Q: The target is a bacterial DUF86 domain-containing protein.

Target sequence: MLNKELIKNKLAFIHNDLKMLSLYENCSFQDIVSDFFKHTVVERIIERIINDALDINQHIISEVREEEPPQDYKETFLALAKLEILPKNFSETIAQSVGLRNALVHNYRNLDEKRFYNSIKDCLKDYGKYCELILQYIKKQNGKSYNR

Starting binder: MRKLLYELIEVAKEVQEEGINASEALLKRFAKLISESSKEIGKYSKYSPSNIKALVLLIILDGMDGRDSDDIVDRAMSYIQ

Modelled complex:
Amino acid sequence: MLNKELIKNKLAFIHNDLKMLSLYENCSFQDIVSDFFKHTVVERIIERIINDALDINQHIISEVREEEPPQDYKETFLALAKLEILPKNFSETIAQSVGLRNALVHNYRNLDEKRFYNSIKDCLKDYGKYCELILQYIKKQNGKSYNR
Amino acid sequence: MRKLLYELIEVAKEVQEEGINASEALLKRFAKLISESSKEIGKYSKYSPSNIKALVLLIILDGMDGRDSDDIVDRAMSYIQ
């Protein structure tokens, strides 16, 4: 059974984190990479957004398919496409952000600063759309008509 | 300053814990503490307003993620000195 309260709570966290990320949308590359505080806070916001989305993905897969979610986090987005919750092309696009999340979590040694910088606008666009699509999905699960 | 940062962190943790159930009063107190913390840091640092905002956001996010408040405050104070 889907825990809609859990999903809504995580969508609200993503939404608030997207608002915080938008503060940095118009910063230049040099502003971000040369400023320890801005670089660090943007890293943390992006990581939080992606982790919350992965949690939503895993929960939906577990409850809808009644099987363990894929061990590869990218595959959780593709699984939502197979369930027709996300469009296939969008799922393929947004799944690429998992590589960035892995770099942020495990090892900054190989962090591509240009990819990181470009991810600010990409995450704002992609995770904004992700939240809209997930919200539409859970509303559809509530959309029963009785006696009109 | 330390007292104010501890209070900011505690409210950030409470906001995270409450999630969508966070009261309007809690959120107003949060906004006030963010503003007060930013102003207080500005009195003692040469950082730009945008850098101070980023530092305050980092403190908030560390609090929401459940990190130790003493560690958060000590680290923040080390940047301000």

A: All structures and outcomes here are computed, not measured in experiments.

Q: Binder loop residue Ile20 rests against target Asn9 and makes a backbone hydrogen bond to it. If the starting design, our reference, acquires Ile20Glu, which way would binding move?

A: Sharply downward, most likely. No reliable bound arrangement emerges, perhaps because a charged side chain suits this packing site poorly.

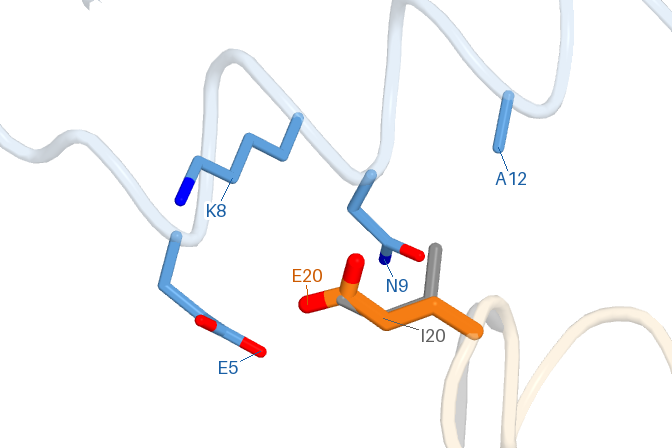
Ile20Glu is overlaid on the reference pose near target Lys8, Asn9 and Ala12, with the old side chain gray, the new orange and target residues blue. The close-ups each come from a single predicted structure, whose polar contacts are dashed; the description keeps to bonds found in a majority of the models.

Q: Binder Ser50 and Asn51 hydrogen-bond to target Lys38 and Asp35, respectively. What's the likely effect of Ser50Tyr with Asn51His?

A: Likely a large loss in binding, with no dependable docking. The rings may be too bulky to preserve those bonds.

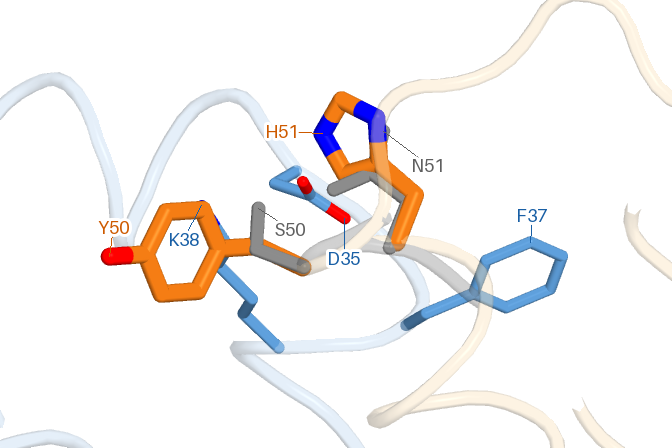
Ser50Tyr and Asn51His are overlaid near target Asp35, Phe37 and Lys38.

Q: Binder Leu55 and Tyr79 touch target Phe37, and Tyr79 also reaches Phe36. How does the Leu55Ile, Tyr79Ser mutant stack up against the reference?

A: Far behind in predicted binding. Its placement is uncertain, possibly because the edits remove hydrophobic cover from those rings.

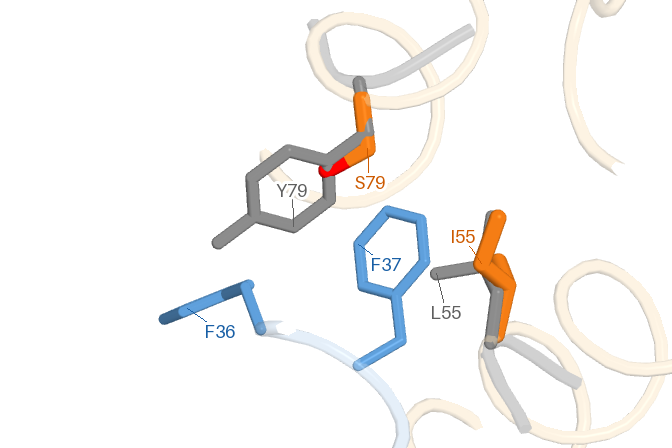
Leu55Ile and Tyr79Ser are overlaid near target Phe36 and Phe37.

Q: Binder Asn51 bonds to target Asp35, while Leu57 lies against target Met20 and Tyr24. Where would Asn51Gln with Leu57Asp move binding?

A: Upward, most likely, and this becomes the reference. Gln51 only packs against Asp35, while Asp57 touches target Met20 and Val41 and hydrogen-bonds to Tyr24. Pairing with that hydroxyl may help, though neither edit is tested alone.

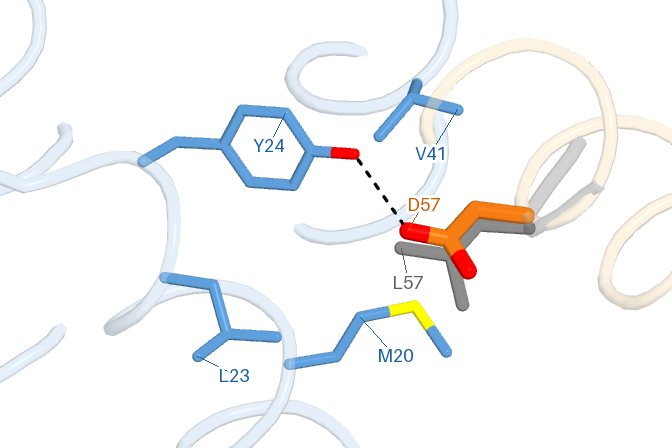
Leu57Asp is shown with target Met20, Tyr24 and Val41.

Q: With binder Gln51 now against target Asp35, what's the likely effect of Gln51Thr?

A: Likely a gain in binding, and it carries forward. Thr51 restores the hydrogen bond to Asp35 and touches target Phe37, while binder Ile20 picks up target Lys8. Threonine's hydroxyl and methyl seem suited to this partly polar, partly aromatic spot.

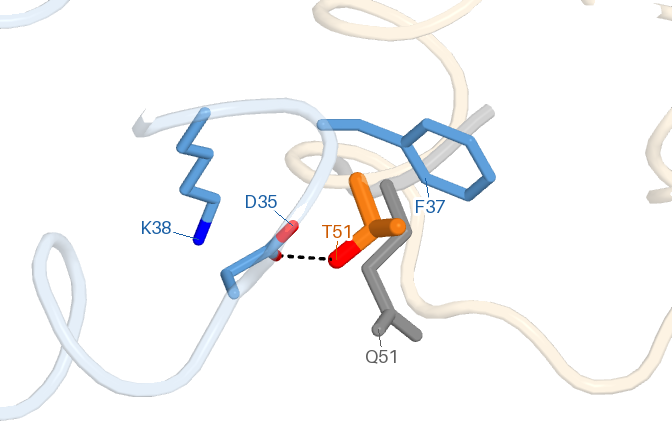
Gln51Thr is shown with target Asp35, Phe37 and Lys38.

Q: Binder Asp57 bonds to target Tyr24, and binder Arg67 sits near the like-charged target Arg44. How does Asp57Phe with Arg67Glu compare with the reference?

A: Roughly level in predicted binding, so neither is kept. Phe57 touches target Met20, Leu23 and Tyr24, Glu67 has no lasting contact, and binder Ala54 loses Tyr24. Hydrophobic packing may offset the missing hydrogen bond.

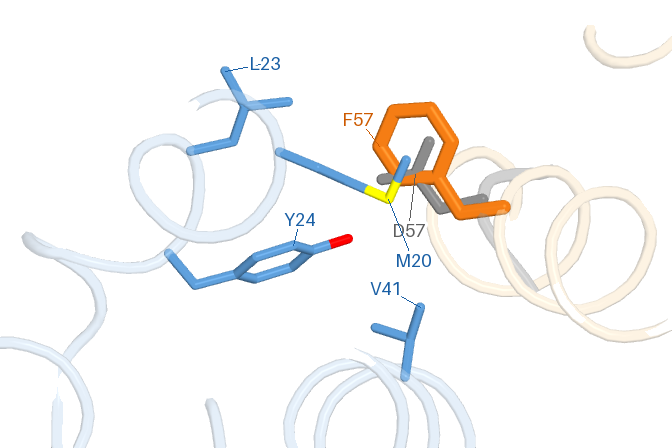
Asp57Phe is shown with target Met20, Leu23 and Tyr24.

Q: Binder Ser50 bonds to target Lys38, and Leu58 meets target Thr40. Which way would Ser50Ala with Leu58Phe move binding?

A: Steeply downward, most likely, with no convincing complex. Alanine lacks the bonding hydroxyl, and phenylalanine may crowd the target helix.

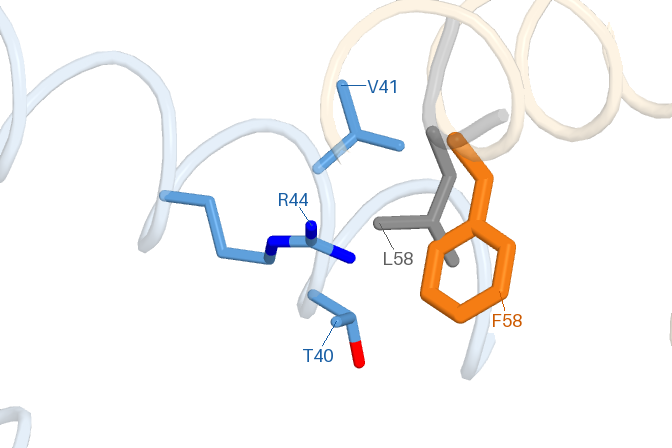
Leu58Phe is shown with target Thr40, Val41 and Arg44.

Q: Gln16, in the binder's first helix, touches target Phe13, and Arg67 still neighbors target Arg44. What's the likely effect of Gln16Asp with Arg67Glu?

A: Likely no real change, so the reference stays. Asp16 only grazes Phe13, Glu67 finds no steady partner, and binder Ile20 loses target Lys8. These contacts may matter little, or reduced repulsion may mask their loss.

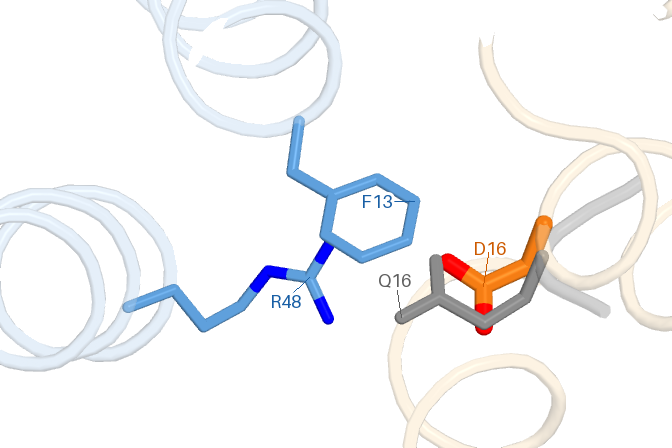
Gln16Asp is shown with target Phe13 and Arg48.

Q: Binder loop residue Tyr47 leans on target Phe37, and Ser50 bonds to target Lys38. How does the Tyr47Phe, Ser50Ala mutant stack up?

A: Far behind the reference, by prediction. Phe47 keeps its contact, but Ala50 hardly reaches Lys38. The lost hydrogen bond is a plausible cause, though tyrosine's hydroxyl disappears too.

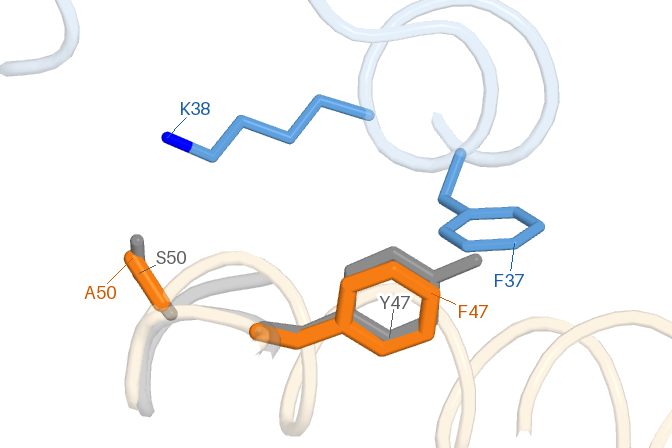
Tyr47Phe and Ser50Ala are shown with target Phe37 and Lys38.

Q: Returning to binder Ser50 and Leu58, at target Lys38 and Thr40, where would Ser50Phe with Leu58Tyr send binding?

A: Far downward, most likely. The binder finds no clear placement, suggesting that one or both sites cannot accommodate a ring.

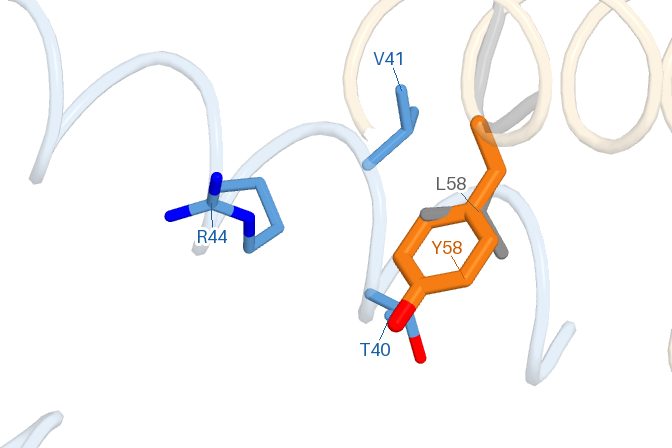
Leu58Tyr is overlaid near target Thr40, Val41 and Arg44.

Q: Binder Lys53 brushes target Leu23 and Tyr24, and Arg67 remains near target Arg44. What's the likely effect of Lys53Gln with Arg67Glu?

A: Likely a gain in binding, and both join the reference. Contacts don't explain it: Gln53 only brushes the same residues, and Glu67 holds nothing steadily. Less positive charge may help, although the earlier mutants containing Arg67Glu stay level.

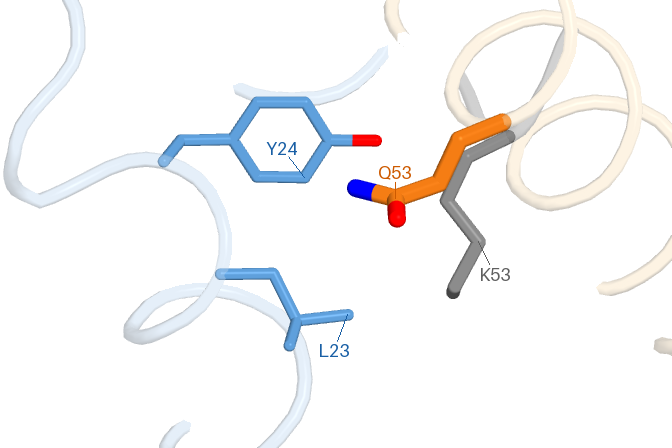
Lys53Gln is shown with target Leu23 and Tyr24.

Q: Binder Ile20 now touches target Asn9 and Ala12, while Met64 scarcely reaches target Arg48. How does Ile20Phe with Met64Gln compare?

A: Ahead in predicted binding, making it the reference. Phe20 settles against target Leu11, Ala12 and His15, and Gln64 hydrogen-bonds to Arg48. Binder Ile60 and Leu61 also gain contacts with target Met20 and Val41, respectively. The broad ring, the bond-accepting amide or both could be responsible.

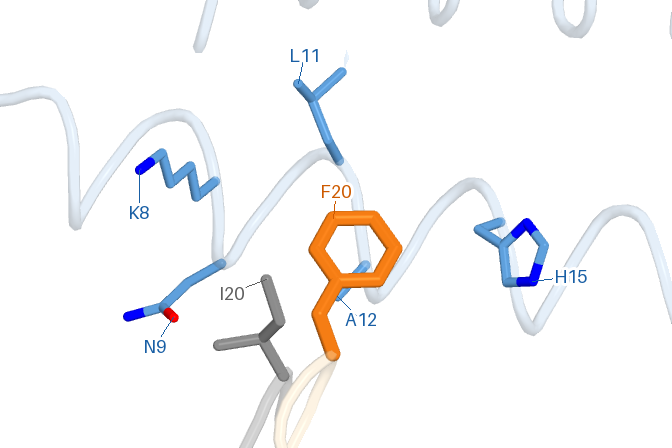
Ile20Phe is shown with target Leu11, Ala12 and His15.

Q: Binder Gln53 now rests on target Leu23, and Ala54 nestles among target Tyr24, Phe37 and Lys38. Which way would Gln53Arg with Ala54Leu move binding?

A: Sharply downward, most likely, without a trustworthy bound structure. Leucine may overfill alanine's niche, and the added positive charge could also hurt.

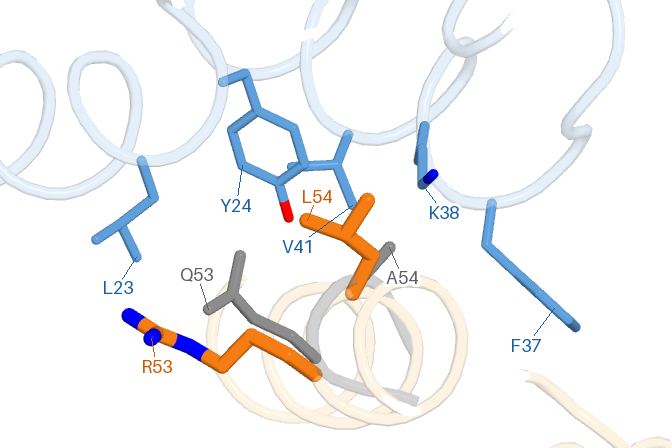
Gln53Arg and Ala54Leu are overlaid near target Leu23, Tyr24, Phe37 and Lys38.

Q: Binder Phe20 covers target Leu11, Ala12 and His15, and Tyr79 meets target Phe37. What's the likely effect of Phe20Gly with Tyr79Arg?

A: Likely a large loss in binding. The binder shifts, Gly20 merely skims target Ala12 and Asn16, Arg79 has no stable contact, and binder Leu55 loses Phe37. Removing both rings probably loosens two separate patches.

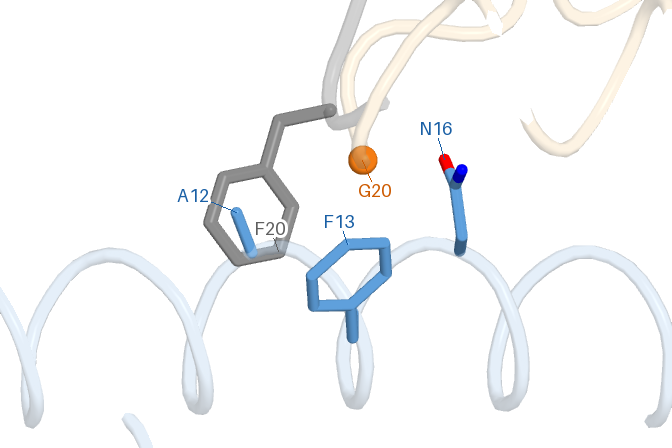
Phe20Gly is shown near target Ala12, Phe13 and Asn16, with the old binder overlaid on the new pose.

Q: Binder Phe20 covers that same patch, and Leu58 touches target Thr40 and Val41. How does the Phe20Gly, Leu58Pro mutant stack up?

A: Far behind in predicted binding, with its docking unresolved. Glycine removes the ring, and proline probably disrupts the binder's third helix.

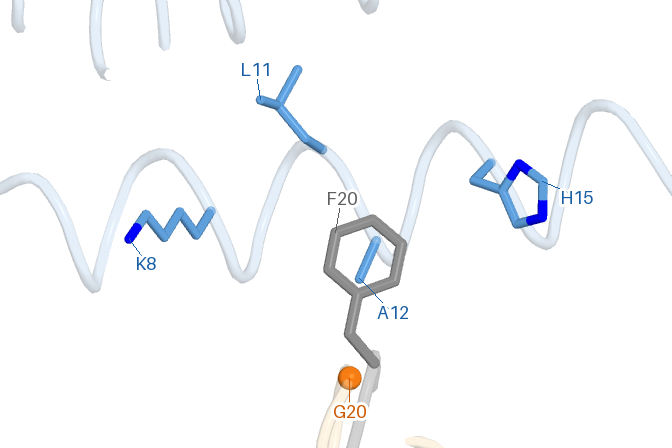
Phe20Gly is shown with target Leu11, Ala12 and His15.

Q: Binder Gln53 and Leu55 contact target Leu23 and Phe37, respectively. Where would Gln53Val with Leu55Val move binding?

A: Far downward, most likely. The binder sits differently, with Val53 against target Phe36 and Val55 hardly reaching Phe37. Valine's short reach and weaker preference for helices may both contribute.

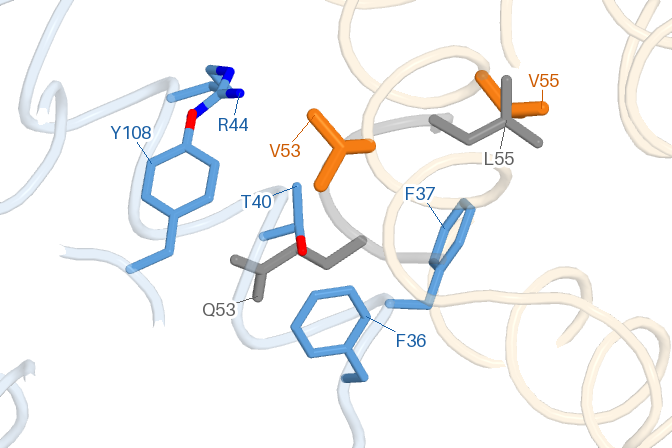
Gln53Val and Leu55Val are shown near target Phe36 and Phe37, with the old binder overlaid on the new pose.

Q: Which design is best overall?

A: The one carrying Ile20Phe, Asn51Thr, Lys53Gln, Leu57Asp, Met64Gln and Arg67Glu. Its interface is confidently modelled, and its predicted binding is far better than the starting design's.

Final binder: MRKLLYELIEVAKEVQEEGFNASEALLKRFAKLISESSKEIGKYSKYSPSTIQALVDLIILDGQDGEDSDDIVDRAMSYIQ

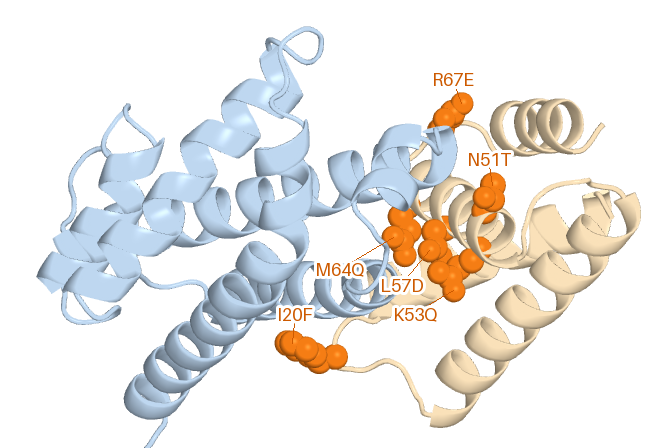
The final complex shows the target in pale blue, the binder in pale orange and the changed side chains as orange spheres.

Q: What does this target want from a binder?

A: The predictions favor an interface built around the binder's third helix. Small Ala54 and aliphatic Leu55, Leu58, Ile60 and Leu61 cover the target surface around Met20, Phe37 and Val41. Aromatic binder residues flank it, with Tyr47 and Tyr79 on target Phe37 and Phe20 on target Leu11, Ala12 and His15.

They also favor matched polar partners: small hydroxyl side chains at binder positions 50 and 51 for target Lys38 and Asp35, an amide at 64 for target Arg48, and aspartate at 57 for target Tyr24, though phenylalanine appears tolerated there. Binder Asp62 and Asp65, never edited, form salt bridges with target Arg44, and Asp65 also pairs with Arg48.

The predictions argue against a negative charge at binder position 20. Less certainly, since those edits come in pairs, they disfavor losing the hydroxyl at 50, bulk at 50 or 54, rings or proline at 58, beta-branching at 55, and removing the rings at 20 and 79.